# Substitutions in a minibinder and their modeled effects

The target was the General negative regulator of transcription subunit 3 like protein from leotiomyceta.

Target sequence: MAARKLQQEVEKCFKKVAEGVAEFEAIYEKIEQSNNLSQKEKLEDNLKREIKKLQRMRDQIKTWAASNDIKDKGPLLEHRKLIETVRHTHNDTFIPTPAQQDGPPFGVCVLLPCPLTNTKKK

Starting binder sequence: PTLRELYEWVKRELEGADEDNYDLYDFLYVMYYHLKYGVEYGRFDFEDVKRKIRLFRRWMREDPVSEETKREQIEVIDRVERALERIFGQ

All structures and binding outcomes below were computed from models of the complex, not measured.

## Trial 1: lysine in place of Arg58

Lysine in place of the binder's Arg58 left the predicted hold on the target neither tighter nor looser. Either side chain reached from helix 3 to form a salt bridge with target Asp45, suggesting that a positive charge sufficed. The starting design remained the current lead.

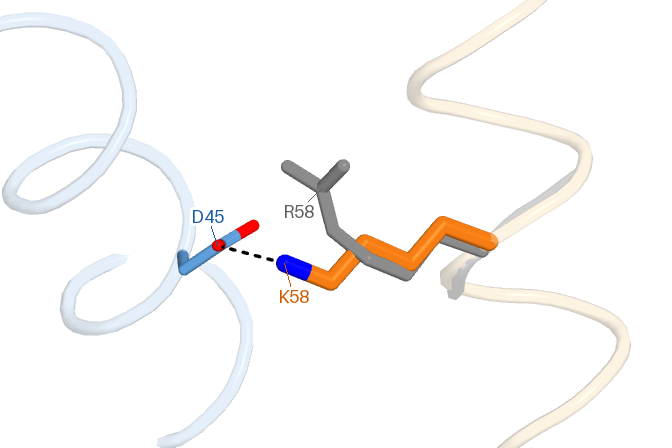
Lysine (orange) in place of Arg58 (gray, overlaid on the new pose), with target Asp45 (blue). These views use one predicted model apiece and draw its polar contacts as dashes; the text follows the consensus of the predictions, so the two can differ.

## Trial 2: asparagine in place of Asp45

Asparagine in place of the binder's Asp45 was predicted to be indistinguishable from the current lead. This loop position had no steady target contact, and the amide only grazed target Gln101. The substitution was not kept.

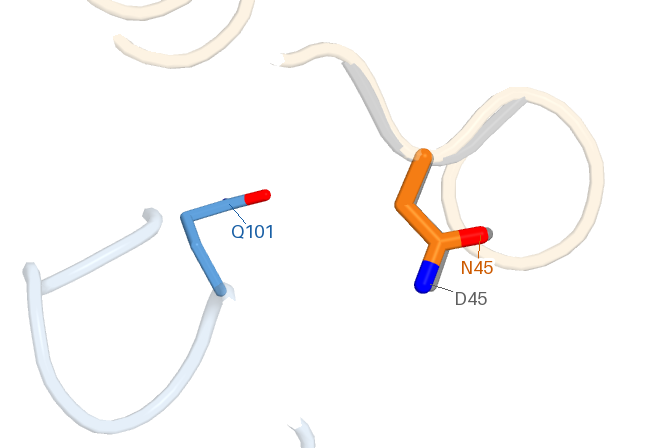
Asparagine in place of binder Asp45, overlaid near target Gln101.

## Trial 3: leucine in place of Asp20, valine in place of Phe44, glycine in place of Asp45

In silico, these loop substitutions together lowered affinity and were dropped. Binder Asp20 had formed salt bridges with target Arg58 and Lys62, which uncharged leucine could not replace. Positions 44 and 45 made little or no target contact, so the lost charge pairing was a likely cause, though it was not isolated.

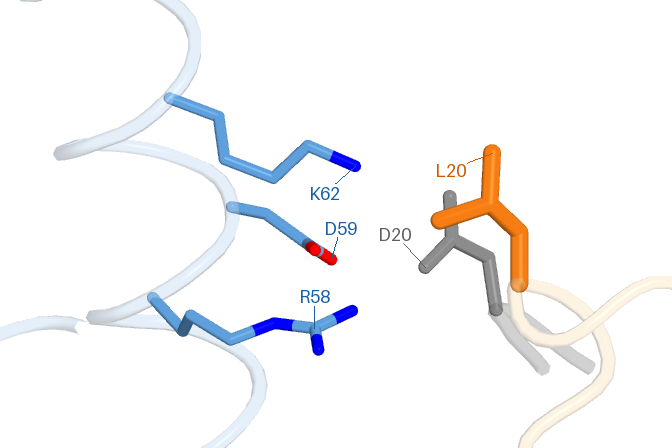
Leucine in place of Asp20, with target Arg58, Asp59 and Lys62.

## Trial 4: glutamine in place of Glu62

With glutamine in place of the binder's Glu62, predicted binding was stronger, and this design became the current lead. The helix 3 glutamate had only brushed target Arg49, and glutamine only brushed target Lys52. The pose shifted, bringing binder Tyr29 against target Ile95 and binder Trp59 against target His90. Similar packing had appeared in trial 3, however, so the contacts did not clearly explain the gain.

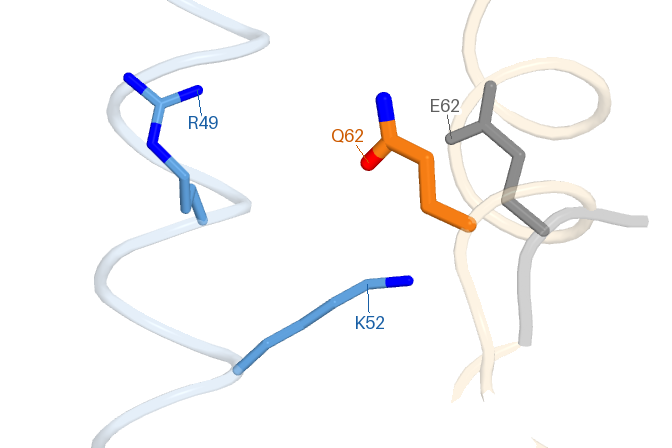
Glutamine in place of Glu62, with target Arg49 and Lys52.

## Trial 5: asparagine in place of His34, methionine in place of Leu55, glutamate in place of Arg86

This combination was predicted to enhance binding and became the current lead. In binder helix 2, Asn34 preserved histidine's hydrogen bond to the backbone of target Phe94 and its packing on target Pro96. In helix 3, Leu55 had rested against target Glu41, whereas the longer, flexible methionine reached target Glu44 and Phe94. Binder position 86, in helix 4, had no steady target contact with either residue. The new hydrophobic contact may have helped, but no single substitution could be credited.

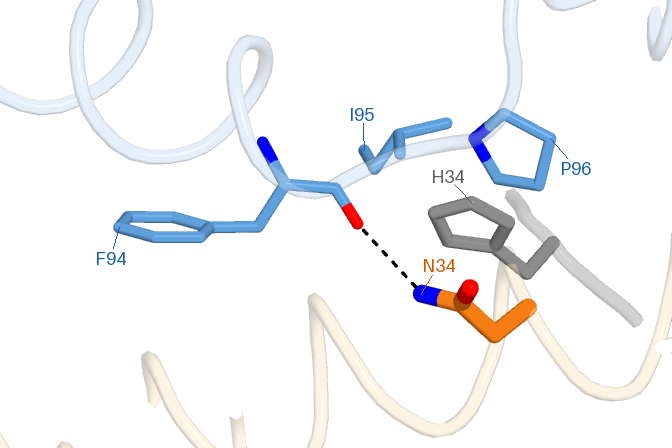
Asparagine in place of His34, with target Phe94, Ile95 and Pro96.

## Trial 6: glutamate in place of Gln62

Glutamate in place of the binder's Gln62 had no clear effect on the modeled hold and was not kept. Glutamine had no steady target contact by this stage, and glutamate merely skimmed target Arg49. The advantage seen in trial 4 therefore seemed to depend on context.

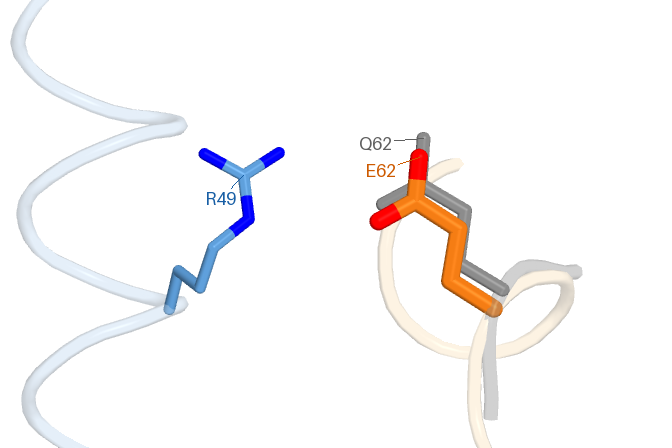
Glutamate in place of Gln62, with target Arg49.

## Trial 7: methionine in place of Tyr22, glutamine in place of Trp59, serine in place of Asp63

This variant was predicted to bind far more loosely than the current lead and was discarded. It could not be placed reliably on the target, so only the former contacts were informative. Binder Tyr22 had packed against target Gln55, Asp59 and Arg87. Binder Trp59 had lain against target Glu44, Lys48, His90 and Phe94 and hydrogen-bonded to target Asp45, while binder Asp63 had paired with target Lys52. Removing large aromatic rings together with a charge probably left too little to anchor the binder.

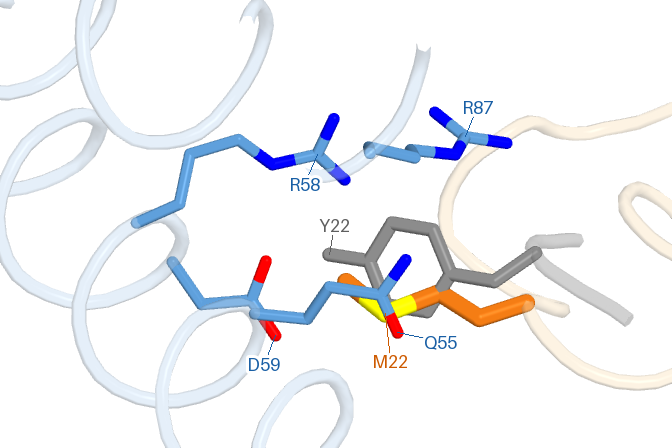
Methionine in place of Tyr22, with target Gln55, Arg58, Asp59 and Arg87.

## Trial 8: phenylalanine in place of Asn34

In silico, phenylalanine in place of the binder's Asn34 lowered affinity sharply and was rejected. The ring packed on target Phe94 and Ile95 but could not hydrogen-bond to the Phe94 backbone. The pose shifted, and binder Lys52 also lost its bond to that backbone. Hydrophobic packing apparently could not substitute for polar recognition of this target loop.

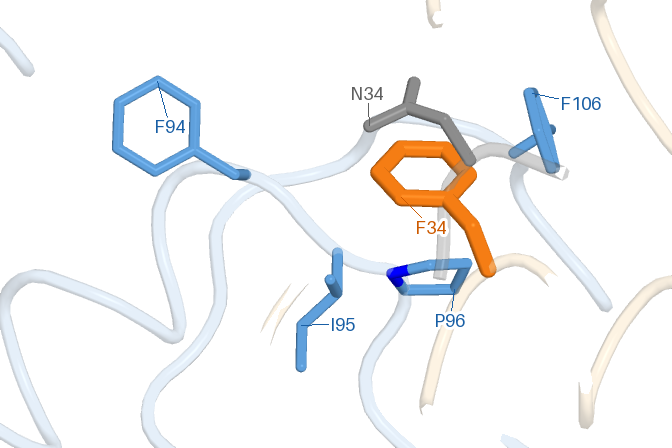
Phenylalanine in place of Asn34, with target Phe94, Ile95, Pro96 and Phe106.

## Trial 9: threonine in place of Glu19, threonine in place of Asp26, glutamine in place of Trp59

With these substitutions, predicted binding was far weaker, and the current lead stood. No dependable pose emerged. Binder Glu19 had made a backbone hydrogen bond with target Arg87, and binder Asp26 had formed salt bridges with target Lys48 and Arg87. As in trial 7, the broad packing surface of binder Trp59 was removed, which implicated the tryptophan without isolating it.

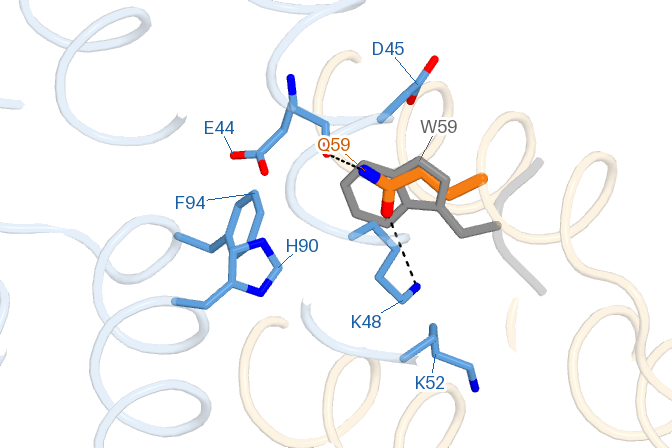
Glutamine in place of Trp59, with target Glu44, Asp45, Lys48, Lys52, His90 and Phe94.

## Trial 10: phenylalanine in place of Tyr25

Phenylalanine in place of the binder's Tyr25 was predicted to do essentially nothing to binding and was not adopted. Either ring, on helix 2, made only glancing contact with target Arg87, so the hydroxyl appeared dispensable.

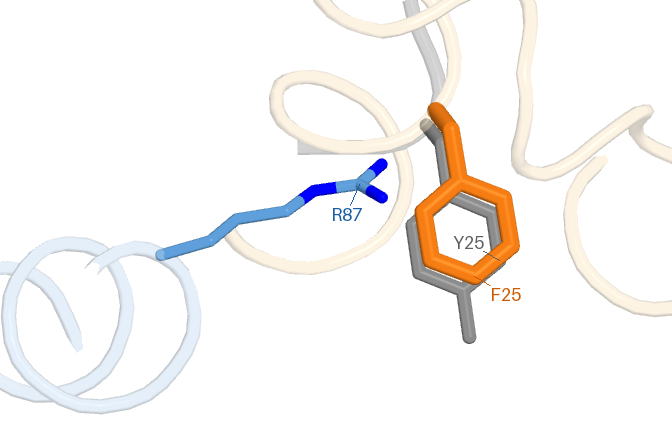
Phenylalanine in place of Tyr25, with target Arg87.

## Trial 11: threonine in place of Tyr22

Threonine in place of the binder's Tyr22 loosened the predicted hold and was dropped. The short side chain still packed on target Arg87 but lost the packing on target Gln55 and Asp59 and the hydrogen bond to Asp59. Binder Asp20 also lost its salt bridge with target Arg58. Tyrosine's reach and polar tip probably suited this part of the target.

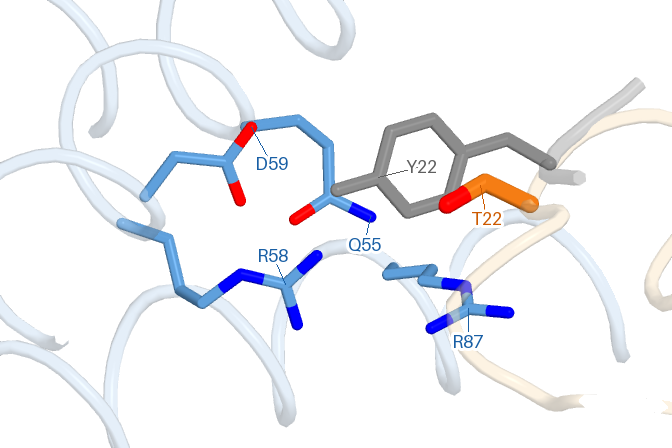
Threonine in place of Tyr22, with target Gln55, Arg58, Asp59 and Arg87.

## Trial 12: leucine in place of Tyr33, methionine in place of Asn34, lysine in place of Arg58

This set was predicted to bind more loosely than the current lead and was set aside. Binder Leu33 still packed on target Ile95, and binder Lys58 still paired with target Asp45. Binder Met34, however, scarcely reached target Phe94, and the bonds from binder positions 34 and 52 to its backbone disappeared. The resemblance to trial 8 made methionine the likeliest cause.

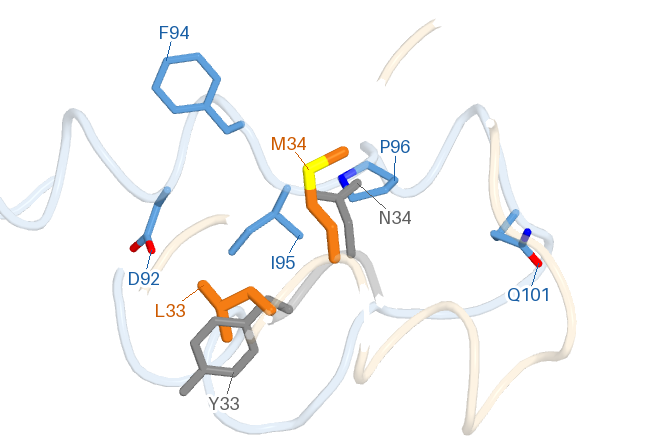
Leucine in place of Tyr33 and methionine in place of Asn34, with target Asp92, Phe94, Ile95, Pro96 and Gln101.

## Trial 13: glycine in place of Asp26

In silico, glycine in place of the binder's Asp26 greatly lowered affinity and was rejected. The aspartate had bridged target Lys48 and Arg87 and hydrogen-bonded to target Asn91. Glycine retained only faint contact with Asn91, and the pose shifted. The carboxylate probably anchored helix 2 between these basic residues, although glycine may also have destabilized the helix.

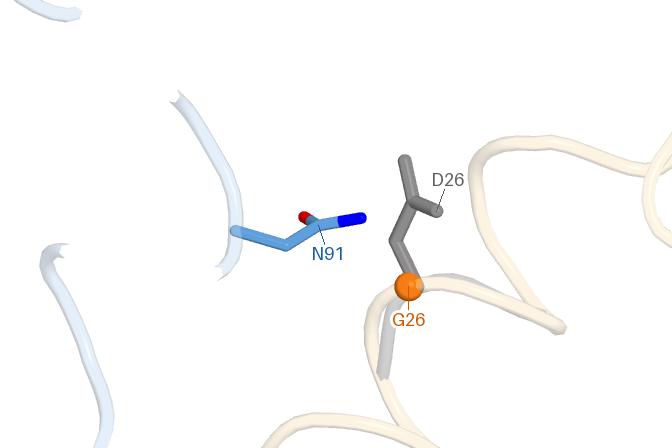
Glycine in place of Asp26, overlaid near target Asn91.

## Trial 14: alanine in place of Asn34, tyrosine in place of Arg51, leucine in place of Asp63

With these substitutions, modeled binding was weaker, and none was kept. Binder Tyr51 packed on target Leu37 and Glu41 much as arginine had. Binder Ala34 lost the hydrogen bond to the target Phe94 backbone, and binder Leu63 lost the salt bridge with target Lys52. In the shifted pose, binder Asp26 also parted from target Lys48. Any of these polar losses could have contributed.

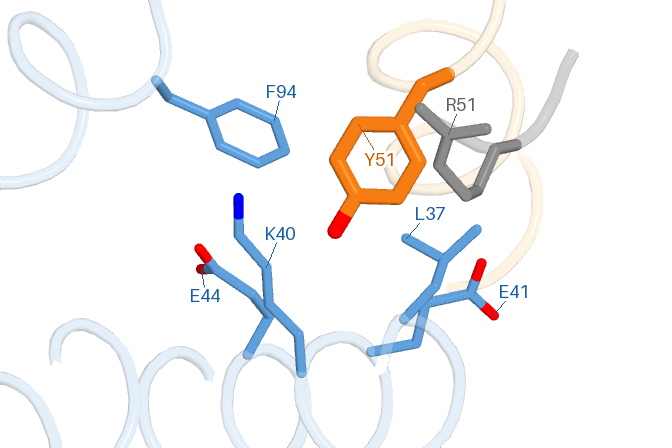
Tyrosine in place of Arg51, with target Leu37, Lys40, Glu41, Glu44 and Phe94.

## Trial 15: lysine in place of Glu19

Lysine in place of the binder's Glu19 was predicted to reduce binding and was not retained. This loop residue kept its backbone hydrogen bond with target Arg87, so the contacts did not explain the result. A positive charge may have been unfavorable near that arginine.

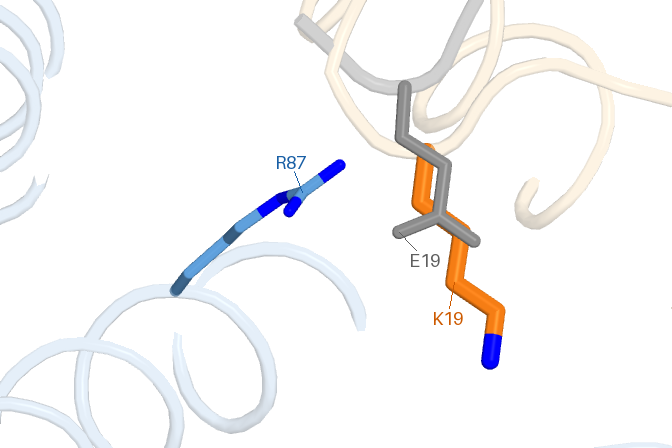
Lysine in place of Glu19, with target Arg87.

## Trial 16: tyrosine in place of Asp23, glutamine in place of Tyr29, phenylalanine in place of Tyr33

These helix 2 substitutions made the predicted hold far looser and were discarded. The models gave no trustworthy complex. Binder Asp23 had paired with target Lys48 and Lys52. Binder Tyr29 had packed on target Asn91 and Ile95 and hydrogen-bonded to target Asp92, and binder Tyr33 had rested on Ile95. Since leucine had preserved that last contact in trial 12, the changes at 23 and 29 seemed the likelier causes.

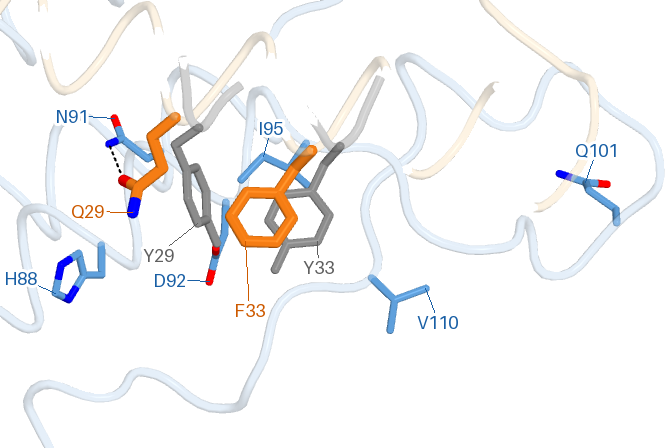
Glutamine in place of Tyr29 and phenylalanine in place of Tyr33, with target His88, Asn91, Asp92, Ile95, Gln101 and Val110.

## Trial 17: alanine in place of Asn34

Alanine in place of the binder's Asn34, now alone, was predicted to bind far more loosely than the current lead and was rejected. The methyl group could not bond to the target Phe94 backbone and hardly reached target Pro96. Large and small nonpolar residues had now both fared poorly here, pointing to the hydrogen bond rather than size. Why the loss was milder in trial 14 was unclear.

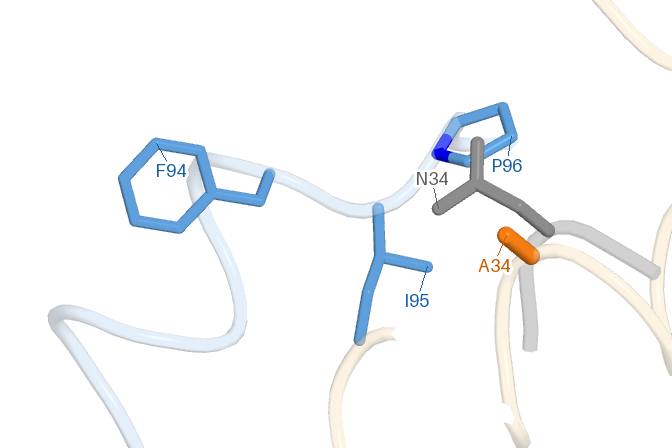
Alanine in place of Asn34, with target Phe94, Ile95 and Pro96.

## Trial 18: glutamate in place of Arg43, glutamate in place of Gln62, leucine in place of Ile77

In silico, this combination raised affinity, and it became the current lead. Binder positions 43, in a loop, and 77, in helix 4, had no steady target contact before or after. Binder Glu62 now formed a salt bridge with target Arg49, while binder Arg54 paired with target Glu41 and binder Asp63 with target Arg56. This charge pairing may have helped, but Glu62 alone had been neutral in trial 6, so the credit belonged to the set.

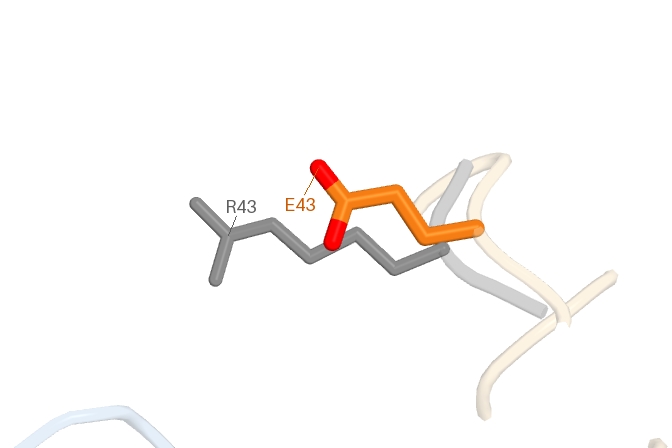
Glutamate in place of Arg43, with no target residue close enough to be drawn.

## Trial 19: lysine in place of Glu40

With lysine in place of the binder's Glu40, predicted binding was about the same, and the current lead stood. Neither residue at this helix 2 position made steady contact with the target, which probably explained why reversing the charge was tolerated.

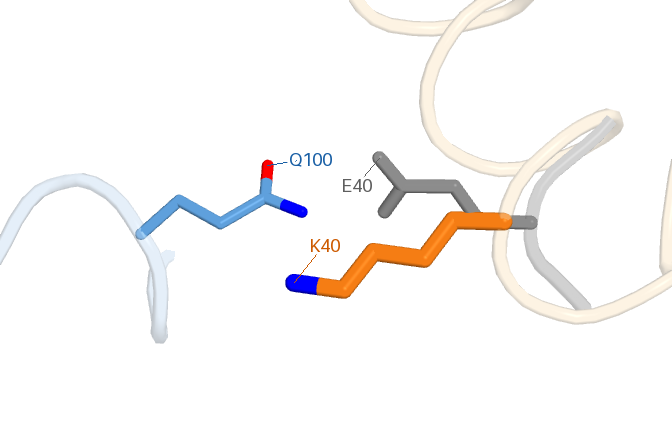
Lysine in place of Glu40, with target Gln100.

## The final design

The design from trial 18 was the best overall and was predicted to bind far better than the starting binder. It carried Asn34, Glu43, Met55, Leu77 and Glu86, with position 62 returned to its original glutamate.

Final binder sequence: PTLRELYEWVKRELEGADEDNYDLYDFLYVMYYNLKYGVEYGEFDFEDVKRKIRMFRRWMREDPVSEETKREQIEVLDRVERALEEIFGQ

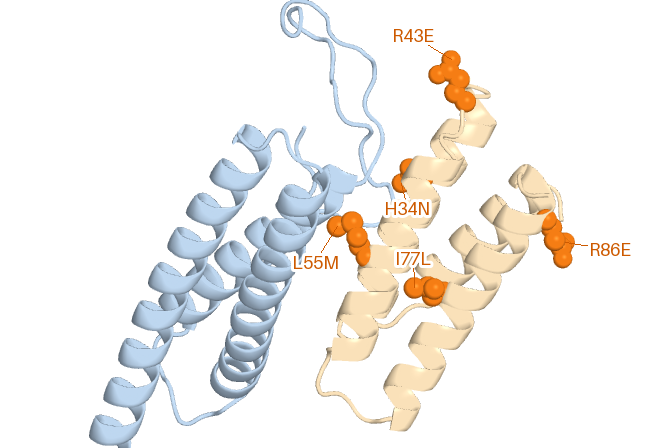
The final complex, with the target pale blue, the binder pale orange and side chains that differ from the start as orange spheres.

## What the predictions favored

Binder helices 2 and 3 and their neighboring loops carried the interface. The clearest preferences, supported by single substitutions, were for aspartate at 26 between target Lys48 and Arg87, a long, hydrogen-bonding aromatic at 22, and a polar side chain at 34, asparagine or histidine, able to bond to the target Phe94 backbone.

Less directly, the predictions favored acidic residues at binder positions 20, 23 and 63, facing the target's lysines and arginines, and basic residues at 54 and 58, facing target Glu41 and Asp45. Binder Tyr29, Tyr33, Met55 and Trp59 supplied packing around target Phe94 and Ile95, though none was tested alone.

The changes to avoid were nonpolar residues at binder position 34, glycine at 26, a short side chain at 22, lysine at 19 and, probably, loss of the tryptophan at 59.